Designing a minibinder against D-arabinono-1,4-lactone oxidase

The binder covers a patch of helices, strands and loops on the PCMH-type FAD-binding domain of Yarrowia lipolytica D-arabinono-1,4-lactone oxidase. This surface mixes hydrophobic side chains with charged ones.

Target sequence: FWSRPSLYFQPASIEELQAIVTRARDLGKTIMVVGSAHSPSDLTMTSQWLVNLDKLSKAVSFKPHTSGLYTDVTVEAGIRIHQLNEVLKRKGLAMQNLGSISDQSVAGIISTGTHGSSAYHGLVSQQIVSLTIMIASGELLTCSPDENPTLFRAALLSLGKLGIIVYATLRTVPA

Starting binder, 80 residues: MSSSSSSGGVFFLTKEELEIFIKLFKYLEAYGDGKISEKEIEKFIKKFVKEYYKKNGNKEKKDKTVKKLLKLILDILGKQ

Computed backbone of the complex, before any changes:
Amino acid sequence: FWSRPSLYFQPASIEELQAIVTRARDLGKTIMVVGSAHSPSDLTMTSQWLVNLDKLSKAVSFKPHTSGLYTDVTVEAGIRIHQLNEVLKRKGLAMQNLGSISDQSVAGIISTGTHGSSAYHGLVSQQIVSLTIMIASGELLTCSPDENPTLFRAALLSLGKLGIIVYATLRTVPA
Amino acid sequence: MSSSSSSGGVFFLTKEELEIFIKLFKYLEAYGDGKISEKEIEKFIKKFVKEYYKKNGNKEKKDKTVKKLLKLILDILGKQ
């Protein structure tokens, strides 16, 4: 009797994600970033490695601008919009022009712009001031309008195809 | 939160492929946005072809790389 190994990963750290990505590269496996897998048939219908980012959901820094007009907040990209709104509310902050509730992650919204919730994609991406992506080597590349701007534009438009978004920096305002 | 996983997994590029991707993307984006003329994009394409294919390496492999990257870029830009 053969046991079948899991093809589903939920890394709890960037280091765990790097290990998954580099091992997938070494084994010739492709990675698909997914939301919560709720069905065994979803796990058995693909030969791809499935990676869920839900445990990468922390707000890692808050950088108020000296003007007092905004705060740049860096998050792990698995954070859901409703979780982000709760964290921001406790800090007296808000994202501009967002509705109250979404169970999509920051990474998910960036990845679904043409096929899902285009209103949320447009609003969230307008507030993104930096992205950090993990490429196949496990290397992290940070991009913004001021650093690697072509990569930044391509990453925002790529719908998750150029690498795994692991951090995003969002511009927030006093609530 | 059903799988938003359509047919598109992460398209892993090598570092060299990513560098080529960025160069091609910059010019194709600028052309599609009307920021450079048809003559300017033709000049870039002629220069890119001359420089990329003049260097050592397998032409068939280079053709596959360019096709792969152009397909990806046009897919990204066409979804705008």
């Amino acid at each position: 009797f053969w046991s079948r190994p899991s093809l589903y990963f939920q890394p709890a750290s960037i280091e765990e994600l790097q290990a998954i990505v580099t091992r997938a590269r070494d084994l010739g496996k492709t990675i698909m970033v997914v939301g919560s897998a709720h069905s065994p048939s979803d796990l058995t219908m693909t030969s791809q490695w499935l990676v869920n980012l839900d445990k990468l959901s922390k707000a890692v820094s808050f950088k108020p601008h000296t003007s007092g007009l905004y705060t740049d907040v860096t998050v792990e990209a698995g954070i859901r919009i409703h979780q982000l709104n709760e964290v921001l509310k406790r800090k007296g902050l808000a994202m501009q022009n967002l509705g109250s509730i979404s169970d999509q992650s920051v990474a998910g919204i960036i990845s679904t712009g043409t096929h899902g919730s285009s209103a949320y994609h447009g609003l969230v991406s307008q507030q993104i001031v930096s992205l950090t992506i993990m490429i196949a080597s496990g290397e992290l590349l940070t991009c913004s309008p001021d650093e690697n701007p072509t990569l930044f534009r391509a990453a925002l438009l790529s719908l998750g195809k150029l690498g795994i978004i692991v951090y995003a920096t969002l511009r927030t305002v006093p609530a | 939160m059903s799988s938003s996983s359509s047919s598109g997994g992460v398209f892993f590029l090598t570092k060299e492929e990513l560098e080529i991707f960025i160069k091609l993307f910059k010019y194709l984006e600028a052309y599609g946005d009307g920021k450079i003329s048809e003559k300017e994009i033709e000049k870039f394409i002629k220069k890119f072809v001359k420089e990329y294919y003049k260097k050592n390496g397998n032409k068939e492999k280079k053709d596959k790389t360019v096709k792969k990257l152009l397909k990806l870029i046009l897919d990204i830009l066409g979804k705008q």

All structures and effects described here are computed predictions, not measurements. Each round alters the template, the best binder so far, and is compared with it. Changed residues always belong to the binder.

What comes of threonine in place of Ser4 and tyrosine in place of Phe11, both in the N-terminal loop?

Prediction: The pair is neutral. The binder shifts, and Thr4 makes no lasting contact. Tyr11 keeps phenylalanine's packing and backbone hydrogen bond with target Lys161, so its hydroxyl appears to add little. The starting template stays.

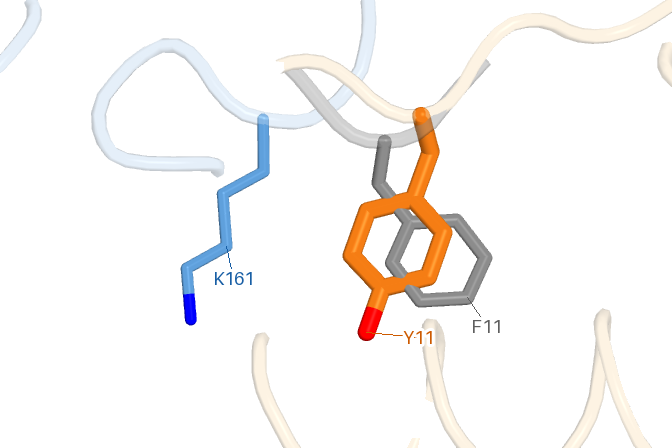
Tyrosine in place of Phe11 beside Lys161, with the old side chain gray, the new one orange and target residues blue. These views use one predicted model apiece and draw its polar contacts as dashes; the text goes by what most predictions agree on, which may be fewer bonds.

How about leucine in place of Glu29 in helix 1, with methionine in place of Ile76 in helix 3?

Prediction: Affinity decreases, and neither change is kept. Leu29 still lies against target Arg153 but cannot form glutamate's salt bridge. Met76 retains target Leu157 and Ser158 and adds Ala154. The lost charge pair is a plausible cause, though the second change and a shifted pose cloud the answer.

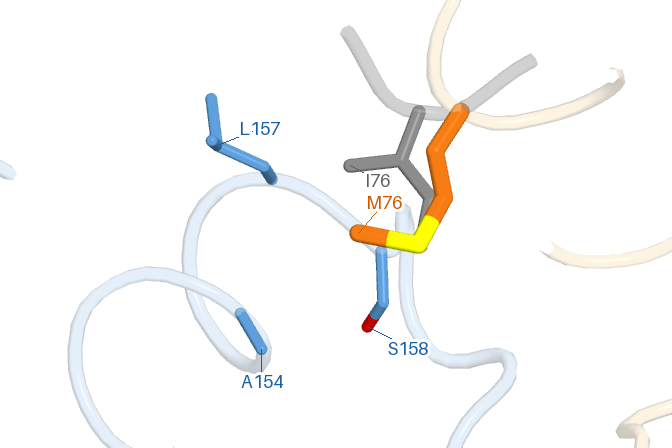
Methionine in place of Ile76, with target Ala154, Leu157 and Ser158.

What does leucine in place of Phe11 do alone?

Prediction: It is neutral, so the template stands. The binder moves and side-chain packing on target Lys161 disappears, but the backbone hydrogen bond survives. The aromatic ring seems dispensable here.

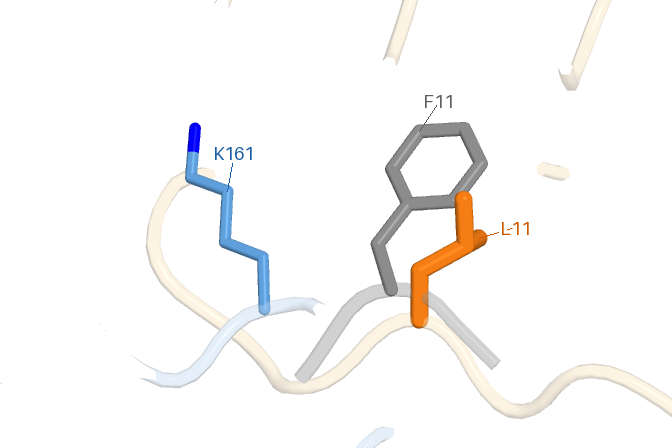
Leucine in place of Phe11, beside target Lys161.

And histidine in place of Phe11, with tryptophan in place of Phe21 in helix 1?

Prediction: The pair is strongly deleterious and is dropped. No reliable binding arrangement emerges. In the template, Phe21 rests on target Ala154 and Leu162, where a larger ring may not fit, but histidine could also contribute.

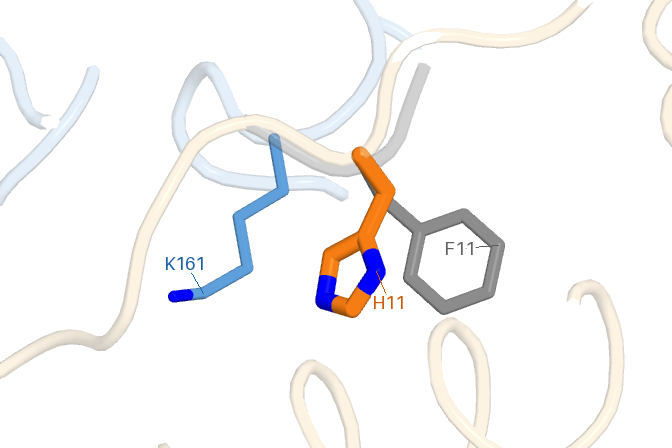
Histidine in place of Phe11, with target Lys161.

What follows from arginine in place of Lys15 in helix 1 and serine in place of Asp75 in helix 3?

Prediction: This variant binds better and becomes the template. Arg15 preserves the salt bridge to target Glu139, while Ser75 trades aspartate's salt bridge with target Lys161 for a hydrogen bond and packing. The binder settles differently, bringing its Phe25 against target Arg153. Neither change can be credited separately.

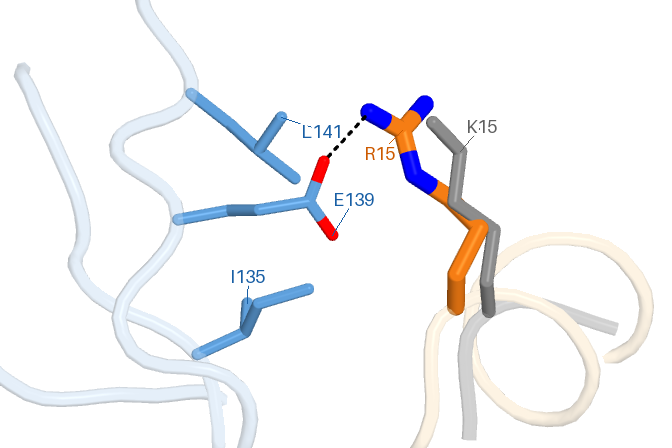
Arginine in place of Lys15, near target Ile135, Glu139 and Leu141.

What about leucine in place of Phe12 in the loop and valine in place of Leu18 in helix 1?

Prediction: Affinity increases, and both changes enter the template. Phe12 lay against target Thr30, Ile31 and Ala136; Leu12 keeps the latter two and reaches Val21 and Ile164. Val18 packs on target Ile135 and Leu141, which leucine only grazed. Binder Phe11 also gains a backbone hydrogen bond with target Gly163. Together, the smaller side chains may seat more snugly on this hydrophobic surface.

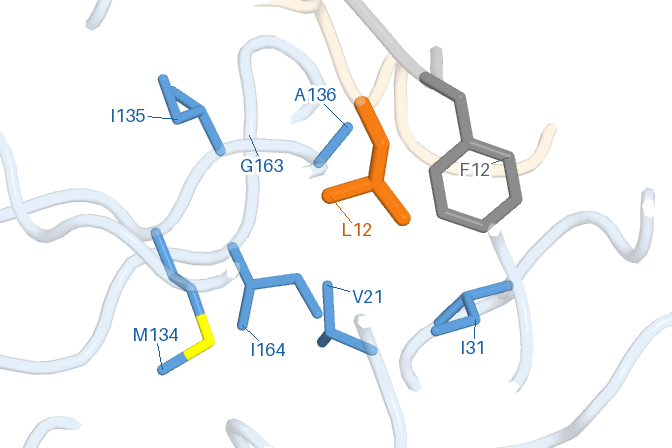
Leucine in place of Phe12, among target residues including Val21, Ile31, Ala136 and Ile164.

How does the binder fare with valine in place of both Ser7 in the loop and Ile22 in helix 1?

Prediction: Binding is about the same, and the template is retained. Val7, like serine, only brushes target Met32. Val22 keeps isoleucine's packing on target Thr150 and Leu151, suggesting that either branched side chain serves.

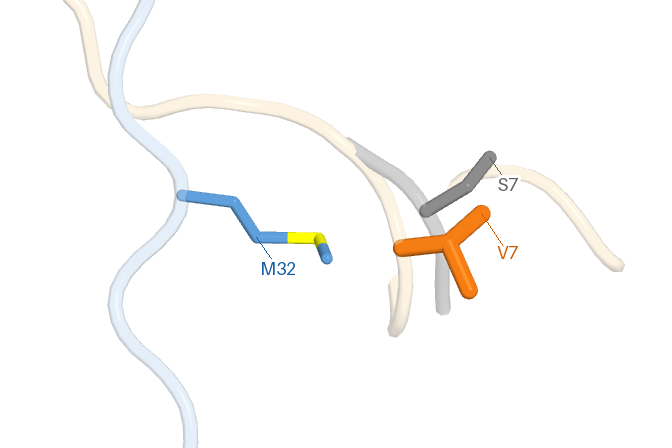
Valine in place of Ser7, near target Met32.

What happens with glycine in place of Ser6 and threonine in place of Gly8 in the loop?

Prediction: These changes are neutral and are not adopted. Gly6 gives up a faint contact with target Met32, and Thr8 merely skims Met32 and Lys161. Neither position has much hold on the target in this template.

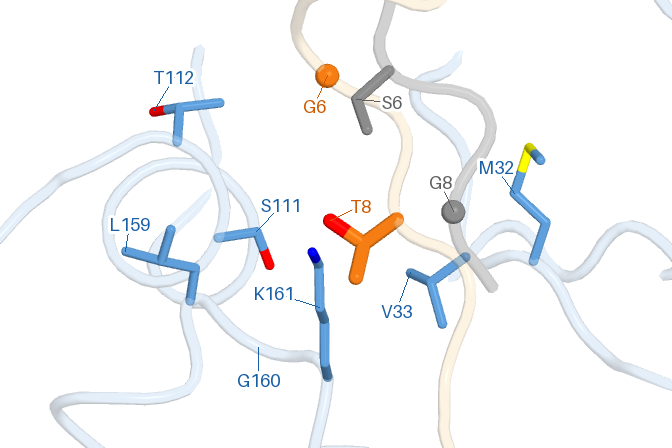
Threonine in place of Gly8 and glycine in place of Ser6 near target Met32 and Lys161, with the old binder overlaid on the new pose.

What is the effect of arginine in place of Gly9 in the loop?

Prediction: Affinity hardly moves, leaving the template as it is. Like glycine, arginine makes only glancing contacts around target Ile31 and Met32. Binder Gly8 gains a backbone hydrogen bond with target Val33, without evident benefit.

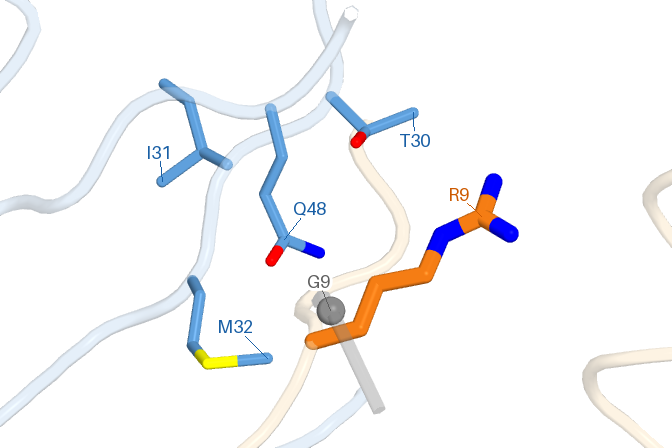
Arginine in place of Gly9, near target Thr30, Ile31, Met32 and Gln48.

What does tryptophan in place of Ser75 do in helix 3?

Prediction: The change is beneficial and is carried forward. By now serine scarcely reaches target Lys161. Tryptophan packs against both Lys161 and Ser158 and hydrogen-bonds to the Ser158 backbone. Its broad ring and NH donor probably suit this partly polar surface. The backbone of binder Gly8 also gains a hydrogen bond to Lys161.

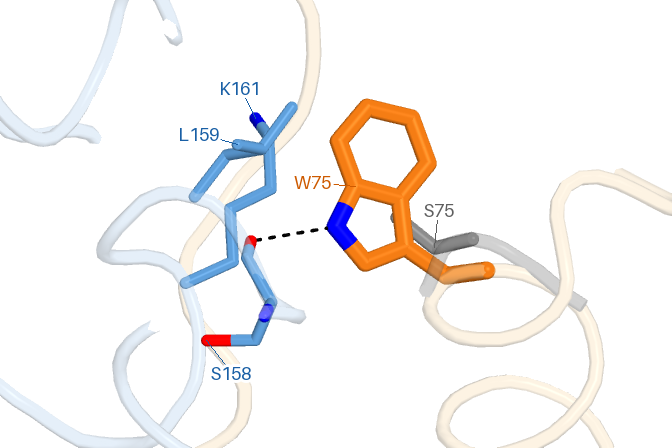
Tryptophan in place of Ser75, with target Ser158, Leu159 and Lys161.

What if glycine in place of Ser6 is combined with arginine in place of Gly9?

Prediction: The variant binds worse and is set aside. Both positions remain marginal contacts, but binder Gly8 loses its hydrogen bond to target Lys161. Each change appeared in a neutral round before that bond existed, so disturbing it may be the cost.

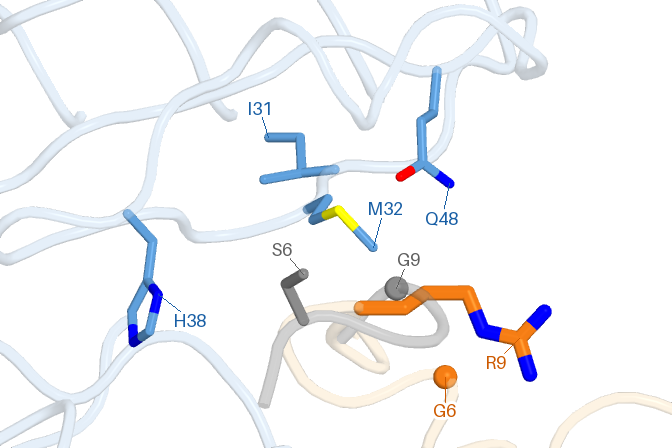
Arginine in place of Gly9 and glycine in place of Ser6, near target Ile31, Met32, His38 and Gln48.

How does valine in place of Ser7 fare by itself?

Prediction: It is neutral and is not kept. In this template, the Ser7 backbone hydrogen-bonds to target Lys161. Valine loses that bond and only grazes target Met32 and Asp42, so evidently not every loop bond is essential.

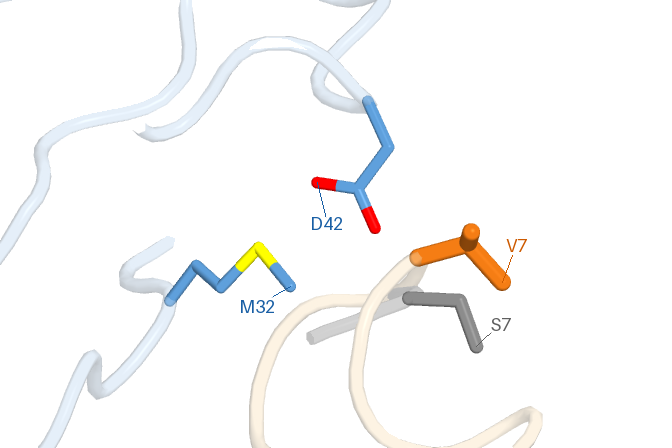
Valine in place of Ser7, near target Met32 and Asp42.

And threonine in place of Gly8 together with arginine in place of Gly9?

Prediction: Affinity decreases, so the template holds. Thr8 packs on target Lys161 and bonds to the Val33 backbone, while the backbone hydrogen bond to Lys161 passes from position 8 to Arg9. Binder Phe25 loses its packing on target Leu157. Despite the new contacts, replacing both flexible glycines may favor a less suitable loop shape.

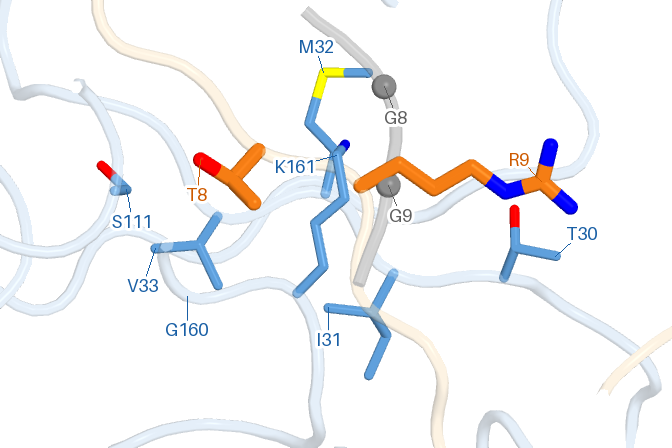
Threonine in place of Gly8 and arginine in place of Gly9 near target Met32, Val33 and Lys161, with the old binder overlaid on the new pose.

What results from asparagine in place of Ser3 in the loop and serine in place of Ile76 in helix 3?

Prediction: Affinity decreases sharply, and both are discarded. Position 3 has no stable contact either way. Small, polar Ser76 loses isoleucine's packing on target Leu157 and Ser158, the likelier cause. The binder's Phe11 also loses its bond with target Gly163, and its Leu13 leaves target Leu162.

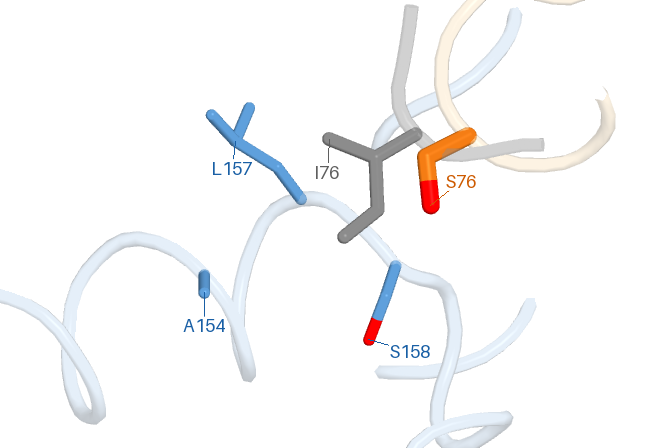
Serine in place of Ile76, with target Ala154, Leu157 and Ser158.

What about proline in place of Ser3?

Prediction: It is deleterious, and serine stays. Neither residue holds the target, so direct contacts do not explain this. Proline may redirect the loop: binder Gly8 cedes its hydrogen bond with target Lys161 to Gly9, and binder Val10 stops packing on that lysine.

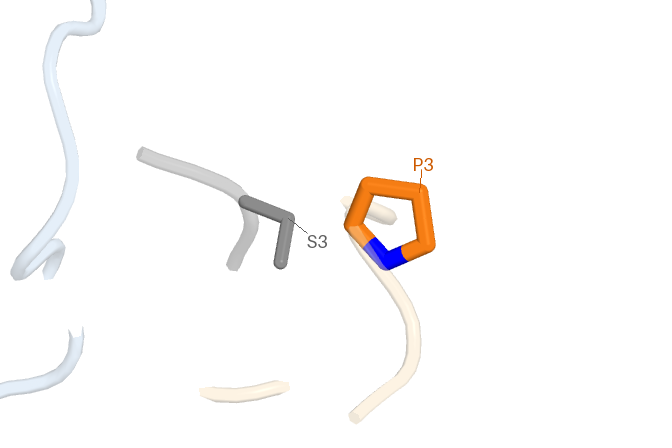
Proline in place of Ser3, with the old binder overlaid on the new pose and no target residue near enough to draw.

What comes of asparagine in place of Gly9 and glutamate in place of Arg15?

Prediction: Together they are neutral, and the template is unchanged. Asn9 adds hydrogen bonds to target Thr30 and Gln48. Glu15 forfeits the salt bridge and puts a like charge near target Glu139, but hydrogen-bonds to Ser137 and packs on Ile135. Gains and losses may cancel.

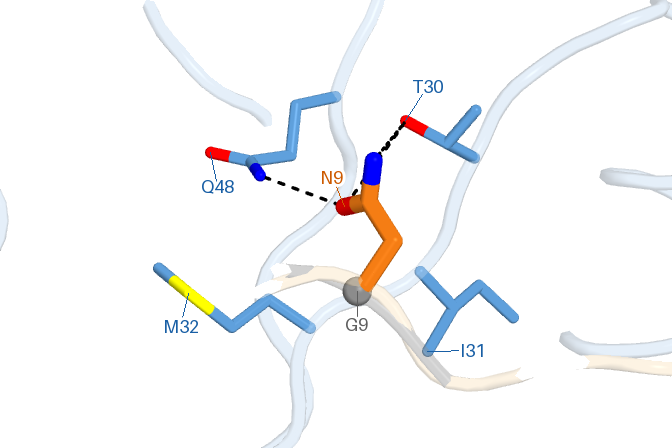
Asparagine in place of Gly9, near target Thr30, Ile31, Met32 and Gln48.

How about methionine in place of Phe11 and arginine in place of Phe21?

Prediction: This variant binds far worse and is rejected. It has no dependable modelled pose. Arginine would bring a charge to hydrophobic target Ala154 and Leu162. Since position 11 accepts tyrosine and leucine, suspicion falls on position 21, although it is never changed alone.

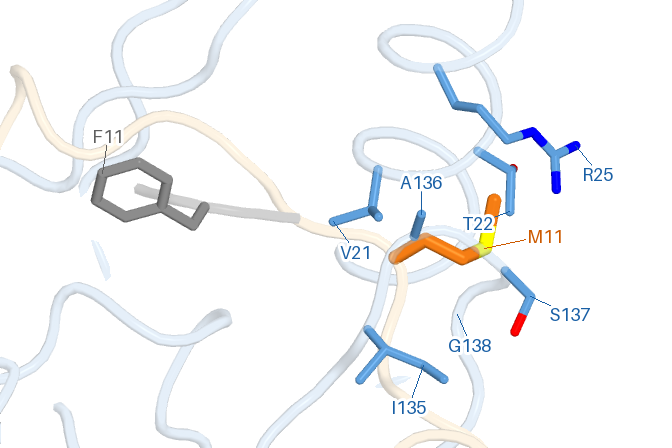
Methionine in place of Phe11, with the variant overlaid on the template's pose near target Val21, Ile135 and Ala136.

The best design overall carries Leu12, Arg15, Val18 and Trp75. It is predicted to bind far better than the starting binder, with a confidently modelled interface.

Final sequence: MSSSSSSGGVFLLTREEVEIFIKLFKYLEAYGDGKISEKEIEKFIKKFVKEYYKKNGNKEKKDKTVKKLLKLILWILGKQ

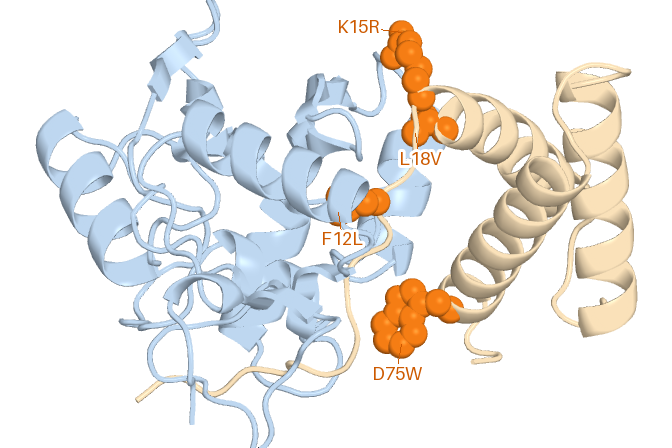
The final complex, with the target pale blue, the binder pale orange and side chains that differ from the start as orange spheres.

What does this target want from a binder?

The predictions favor a loop whose backbone, at binder positions 10, 11 and 13, hydrogen-bonds with target Ile31, Lys161, Gly163 and Ala136. Beside it they favor compact hydrophobic residues: Leu12 against target Val21, Ile31 and Ile164, and Val18 against Ile135 and Leu141. Binder Phe21, Phe25 and isoleucine or valine at 22 cover the target helix around Thr150 and Ala154. From helix 3, Trp75 supplies a ring and hydrogen-bond donor for target Ser158, and Ile76 supplies hydrophobic bulk for Leu157.

Binder Glu29 suits target Arg153, and Arg15 suits Glu139, although the latter pairing seems replaceable. The predictions argue against proline at 3 and, less certainly because the changes come in pairs, against a larger or charged residue at 21, a small polar one at 76, losing the charge at 29, or loop changes that displace Gly8 from target Lys161.